# Side-chain preferences of a minibinder against a histidine phosphatase family protein

The target is a histidine phosphatase family protein from Actinomycetota, possibly a single domain of it. Its site comprises a β-strand near the C-terminus and the neighbouring strand, helices and loops.

Target sequence: MIELVGTPRNHLLWLVRHGESTWNALGRVQREVAHPPLTARGTTQAYAAGYALRDRKINRIVCSDAVRARQTAQAMATVLGVRTTVDERLRERGWRRTGTLADADSHRPARLEDPSERVRLVLFDLAAMDGSTAVVTHGDIVCAILDMLHARDATTRQWRSGTDVPNGSVVVVNLRRLSRLVEFP

Starting 94-residue minibinder: MSEIMNKLFDALIKRFEDEEDDDSVAVIFVLDPRPKPLKELLEKYEGTDDDPEEVLDKFLELWKKTDLVKEKMKQMPGFTSKTYKVFPFFTGAS

This is the structural model for those sequences.
């Protein structure tokens, strides 16, 4: 029991971009769109991700609330035999909120959300948990996590597109670097 | 996932866990095998007694030479094998 409850190896976090959705297959953007389900290929990718992790002693799955993420997490949970919980902070990068009075005549296209704060908070919460967590999220969120953990400051951000992370990909990160990225007053 | 793929995945994760340089981040893609040379290498070593660490070295050498890696490195300035470890893994397609 102590080995099962003890600290896993050095704060590893296992990120999974959800499997292919019907809108991925159509080339459609899914920002703030939760309903598209997995394709048959997406389901196969979800089971493959579960199998890739089956010997990694995963204790839990935490997923985005989008249907595609929950379906991916469900397939993985079937393989891994662990519980799944939902965390809305894992949603895909959305659109920047509008409504300022400064731009009553806005001709600018909608801008993308800066998800850094919600991502940082979820990473700290996950890093504080005992055991290993698999996280099922979206392409731009995986990229945001990689940017935050790799960047030594804001000028070194390199990966801004979810298309760089294929559906069903497993990304392993070491959360030790997260403490180095926390800004203290 | 095939036996050799599991062994390579285990070897890769063990290297990542043993990495003393905390600037390292591992990225592992669970993909259908695309480059034919990688698929042929995996088939060659399936079920053999070869050392998974040695097969992993051969796999990484071939992976660095593929067009997929070249395209990924163009999209990710600053990417290196010491900073990011990007690996295509077989997902069950033959």
């Amino acid at each position: 029991m102590i080995e099962l409850v003890g600290t896993p190896r050095n704060h590893l976090l296992w990120l999974v971009r959800h499997g292919e959705s019907t809108w991925n297959a159509l080339g459609r953007v899914q920002r703030e769109v939760a309903h598209p389900p997995l394709t048959a290929r997406g389901t196969t990718q979800a089971y493959a991700a579960g199998y890739a992790l089956r010997d990694r002693k995963i204790n839990r799955i935490v997923c985005s609330d989008a249907v595609r993420a929950r379906q991916t997490a469900q397939a993985m949970a079937t393989v891994l035999g662990v519980r799944t919980t939902v965390d809305e902070r894992l949603r895909e990068r959305g659109w920047r909120r509008t409504g300022t009075l400064a731009d009553a005549d806005s001709h600018r296209p909608a801008r993308l959300e800066d998800p850094s704060e919600r991502v940082r908070l979820v990473l700290f919460d996950l890093a504080a948990m005992d055991g290993s967590t698999a996280v099922v999220t979206h392409g731009d969120i995986v990229c945001a996590i990689l940017d935050m953990l790799h960047a030594r400051d804001a000028t070194t951000r390199q990966w801004r597109s979810g298309t760089d992370v294929p559906n069903g990909s497993v990304v392993v990160v070491n959360l030790r670097r997260l403490s180095r990225l926390v800004e203290f007053p | 996932m095939s036996e050799i793929m599991n062994k390579l995945f285990d070897a890769l994760i063990k290297r990542f866990e043993d990495e003393e340089d905390d600037d390292s981040v591992a990225v592992i893609f669970v993909l259908d095998p695309r480059p034919k040379p990688l698929k042929e290498l995996l088939e060659k070593y399936e079920g053999t007694d070869d050392d998974p660490e040695e097969v992993l070295d051969k796999f990484l050498e071939l992976w660095k030479k593929t067009d997929l890696v070249k395209e990924k490195m163009k999209q990710m300035p600053g990417f290196t094998s010491k900073t990011y470890k990007v690996f295509p893994f077989f997902t069950g397609a033959s």

All structures and outcomes here come from computational prediction, and none from measurement. Each step is compared with the parent sequence, the best design up to that point. Mutations always refer to the binder.

## The first helix and the strands

The first step is N6D+T83K+F89Y. Binder N6, in helix 1, and F89, in strand 2, have no stable partners, while loop residue T83 grazes target H150. Given these mutations, the binder is predicted to bind far better, and all three are carried forward. The pose shifts: D6 forms a salt bridge with target R54, Y89 rests on target A52, and K83 makes no lasting contact. The new charge pair plausibly helps, although this step cannot apportion credit.

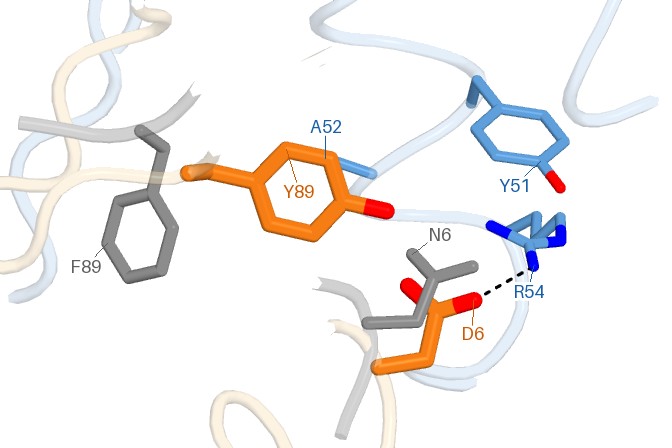
N6D and F89Y beside target Y51, A52 and R54, with old side chains gray, new ones orange and target residues blue. These views use one predicted model apiece and draw its polar contacts as dashes; the text goes by what most predictions agree on, which may be fewer bonds.

D6Q+F9Y+Y89F alters that salt bridge, helix residue F9, which lies against target A52 and L53, and Y89, also on target A52. The prediction flags a large loss of affinity. In a shifted pose, Q6 hydrogen-bonds to target R54, Y9 retains only target A52, and F89 meets target A48 and A52. Trading a charge pair for a neutral hydrogen bond may be part of the cost.

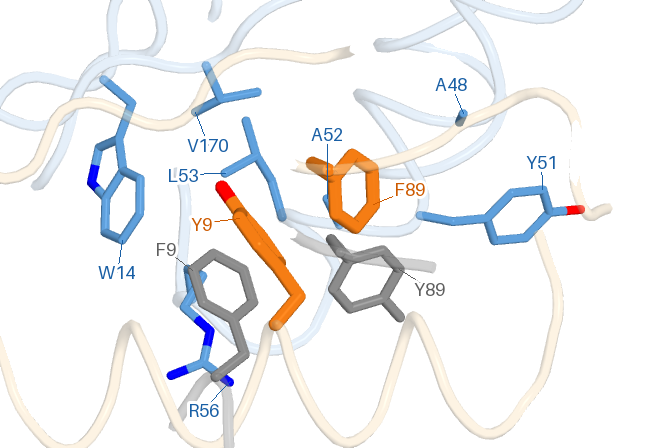
F9Y and Y89F near target W14, A48, A52 and L53.

V27L lengthens a strand 1 residue that only brushes target V170. Applied to the parent sequence, it yields a looser binder in the model. L27 reaches target V171, but binder F79 and Y84 lose target W159, suggesting that the extra bulk disturbs packing elsewhere.

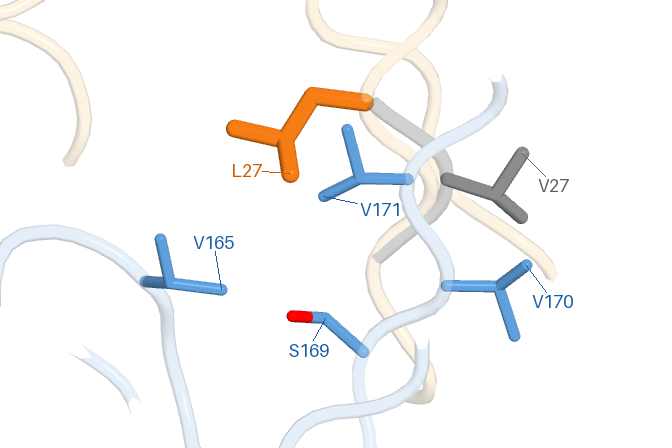
V27L among target V165, S169, V170 and V171.

D6W places a large aromatic side chain where aspartate pairs with target R54. Against the parent sequence, the variant is at a large predicted disadvantage. W6 lies against target Y51, A52 and R54, and the pose moves. This isolated mutation suggests that added surface cannot replace the negative charge.

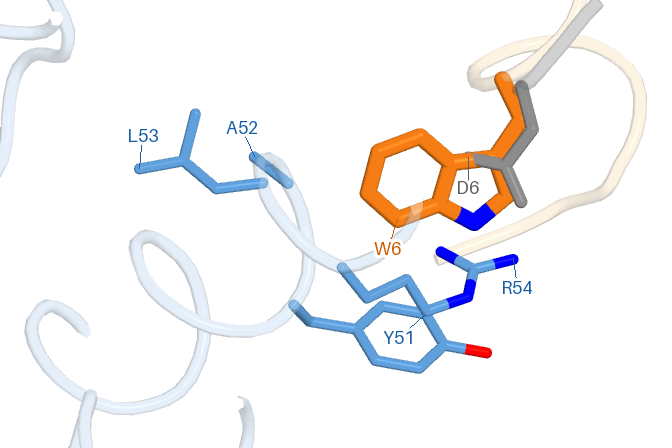
D6W beside target Y51, A52, L53 and R54.

## Positions outside the contact surface

R34P changes a loop residue with no persistent target contact. This variant is expected to bind better and becomes the parent sequence. P34 also stays clear of the target, while binder V25, L31 and Y84 gain contacts with target V172, T44 and H150, respectively. Proline may stiffen the loop, or removing a positive charge may help; no direct contact explains the gain.

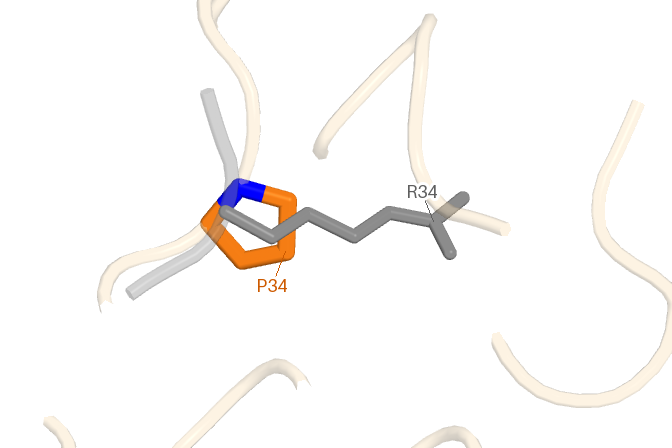
R34P, with no target residue close enough to be drawn.

V69Y enlarges a helix 4 residue that likewise lacks a target partner. Computed binding strength seems far higher than for the parent sequence, and the mutation is kept. Y69 does not engage the target, but binder D23 now touches target L149 and makes a backbone hydrogen bond with target H150. An indirect effect on the binder's fold is possible, though the contacts leave the cause open.

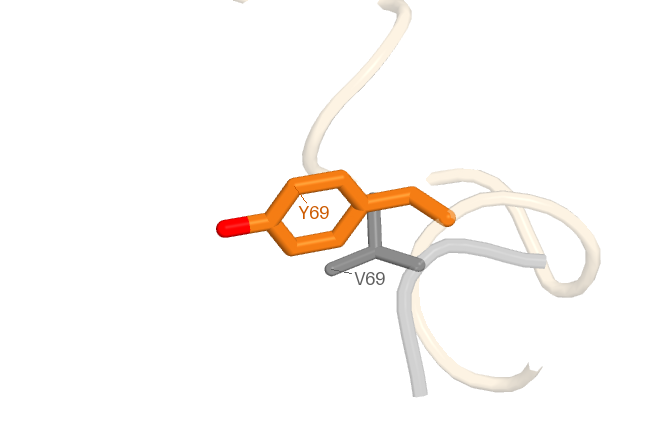
V69Y, with no target residue near enough to appear.

## The hydrophobic patch and flanking loops

F16D+E17R+M76L changes helix 1 and a distant loop. Binder F16 covers target L12, V172 and V173, E17 touches target L12, and M76 meets target D164 and P166. With these mutations, the binder is predicted to bind far worse. D16 loses the patch, and R17 and L76 only skim the target. Putting a carboxylate in place of a ring on this nonpolar surface probably contributes.

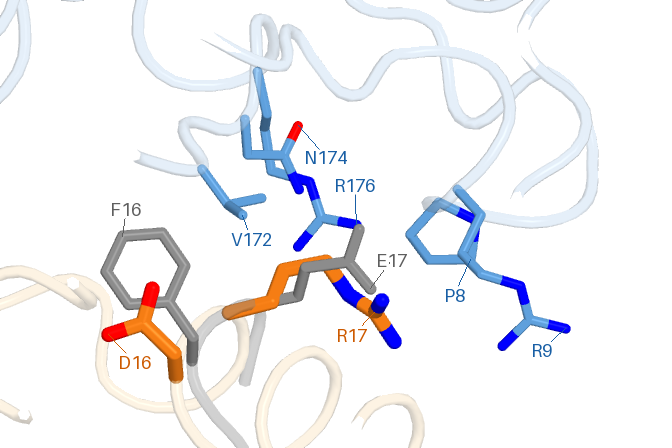
E17R and F16D near target P8, R9, V172 and N174, with the old binder laid onto the new pose.

D22E extends a loop residue that touches target N174 and forms a salt bridge with target R177. The prediction flags little or no change in affinity, so the parent sequence stays. E22 still leans on target R177 but pairs with target R180, apparently exchanging one salt bridge for a comparable one.

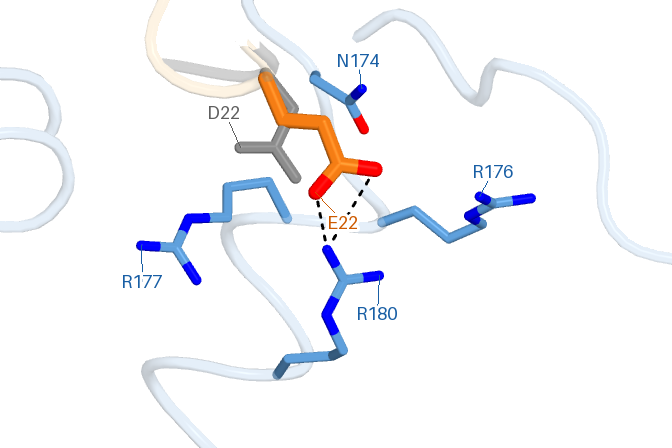
D22E near target N174, R176, R177 and R180.

In D10E+F16Y+I28V, the original D10 pairs with target R56, F16 occupies the hydrophobic patch, and I28 holds target V170 through backbone hydrogen bonding and packing. Together, the mutations yield a much looser modelled binder. E10 loses its salt bridge, while V28 keeps both interactions. Y16 leaves target L12 and hydrogen-bonds to the backbone of target V172 and N174. These polar bonds apparently fail to offset the losses.

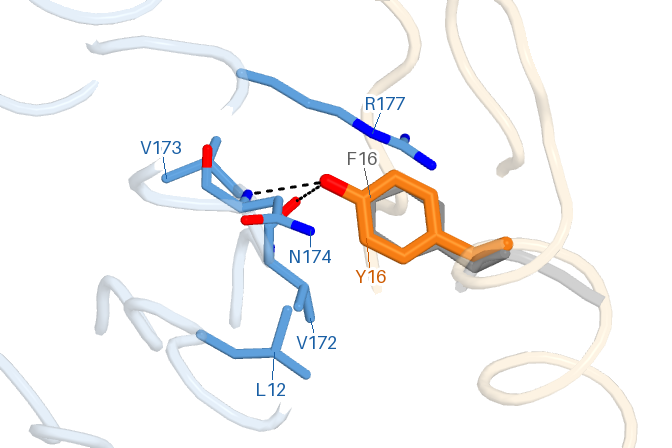
F16Y beside target L12, V172, V173, N174 and R177.

F79M replaces a loop aromatic nestled among target L146, R160, D164 and V165. The computed comparison is roughly a tie, and the parent sequence is retained. M79 settles against target W159, suggesting that a flexible hydrophobic side chain can find alternative packing here.

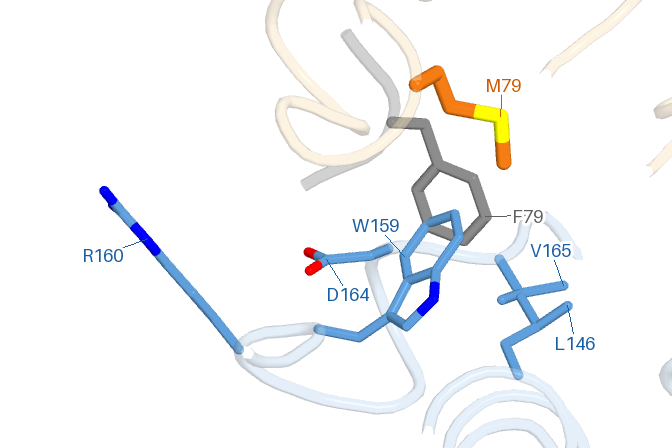
F79M among target L146, W159, R160, D164 and V165.

## The strand pairing and its surroundings

V27R+V30L+Q75I involves binder V27, marginally touching target V170; V30, seated on target A48, A49 and A52; and helix 4 residue Q75, skimming target T163, D164 and P166. The expectation for this variant is far weaker binding. R27 hydrogen-bonds to the backbone of target D164 and touches target V171, I75 meets target D164, and L30 loses target A52. As with V27L, larger strand residues may fit poorly despite making new contacts.

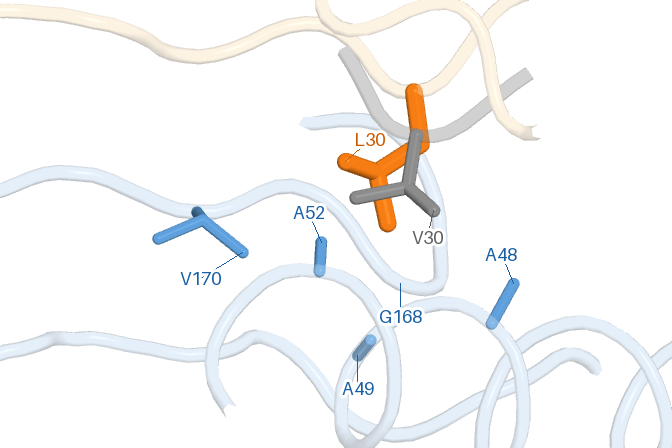
V30L near target A48, A49, A52, G168 and V170.

I28V+Y89V+T91D alters I28 on target V170, loop residue T91 on target A48, and Y89, which covers target Y51 and A52 and hydrogen-bonds to target R54. Predicted binding strength appears far lower than for the parent sequence. V28 retains only its backbone bond, and V89 and D91 scarcely reach the target. Lost coverage of the target helix is a plausible cause.

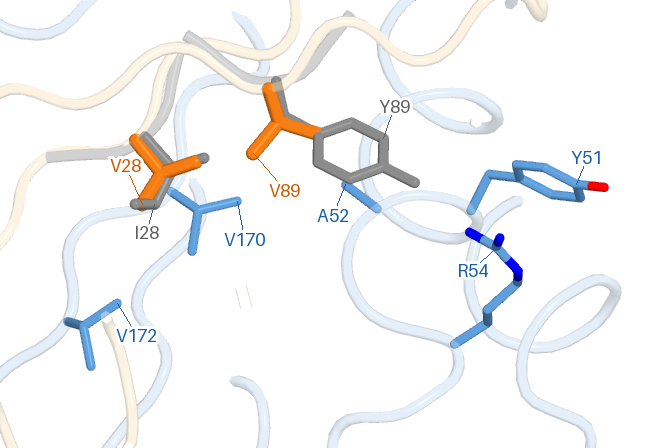
I28V and Y89V near target Y51, A52, R54, V170 and V172.

F9L+F16L+D23L puts leucine in place of F9 on target L53 and R56, F16 on the hydrophobic patch, and D23 on target L149 and H150. So modified, the binder is expected to bind worse. The pose shifts; L16 keeps the patch, L9 makes only glancing contact, and L23 trades its partners for a backbone hydrogen bond with target R177. Binder V25 replaces A26 in pairing with target V172, so altered strand alignment may contribute.

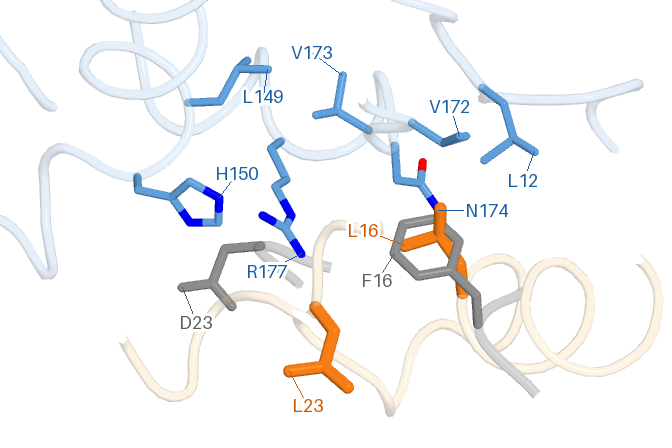
F16L and D23L near target L12, L149, H150, V172 and R177.

M1Y+I28Y+V30I changes the N-terminal residue on target Y51, I28 on target V170, and V30 on the target's alanine cluster. The model flags a large affinity loss. Y1 and I30 disengage, Y28 moves to target P166, and binder V25 and V27 now pair with target V172 and V170. Added bulk probably pushes the strand into another register.

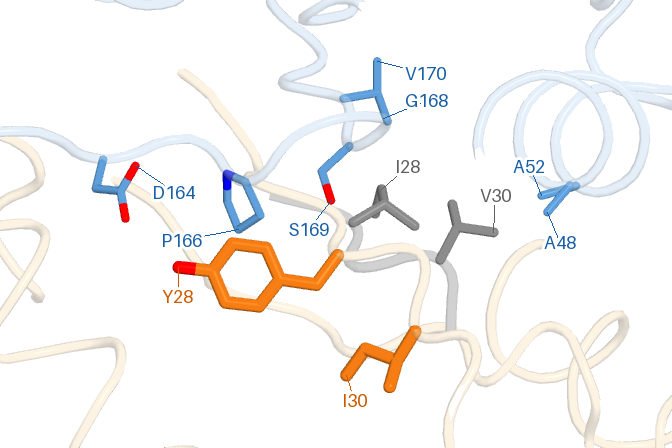
I28Y and V30I near target A48, A52, P166 and V170.

F16E alone replaces the ring on target L12, V172 and V173 with an acidic side chain. It yields a binder predicted to be looser than the parent sequence. E16 merely grazes target N174, supporting the inference that this patch prefers a nonpolar partner.

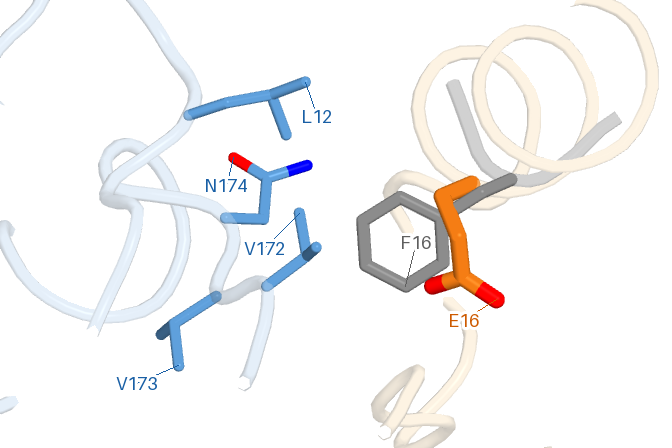
F16E beside target L12, V172, V173 and N174.

## The interface as a whole

The best design carries N6D+R34P+V69Y+T83K+F89Y. Its interface is modelled with confidence, and its predicted binding is far better than that of the starting design.

Final sequence: MSEIMDKLFDALIKRFEDEEDDDSVAVIFVLDPPPKPLKELLEKYEGTDDDPEEVLDKFLELWKKTDLYKEKMKQMPGFTSKKYKVFPYFTGAS

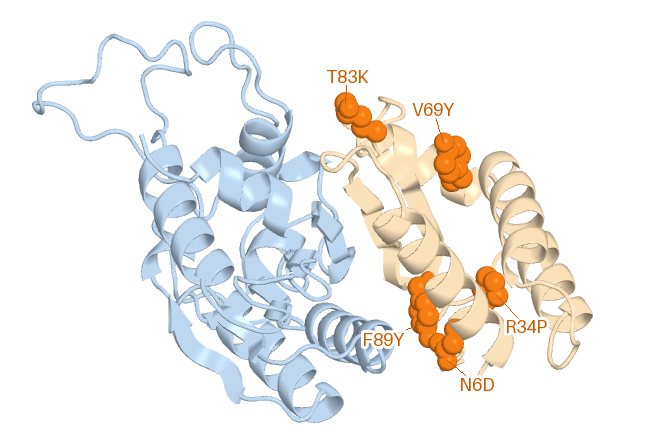
The final complex, with the target pale blue, the binder pale orange and side chains that differ from the start as orange spheres.

The predictions favor a binder strand whose A26 and I28 pair with the backbone of target V172 and V170, with compact valines at binder positions 27 and 30. Around it they favor acidic D6 and D10 opposite target R54 and R56, nonpolar F16 on target L12, V172 and V173, and aromatic F9 and Y89 along target residues 51–56. Of these, only positions 6, 16 and 27 are tested singly. Outside the contact surface, binder P34 and Y69 each improve predicted binding, while position 22 accepts either acid and position 79 either phenylalanine or methionine. The predictions disfavor removing the charge at binder position 6, placing an acid at 16, and enlarging the side chains of the paired strand.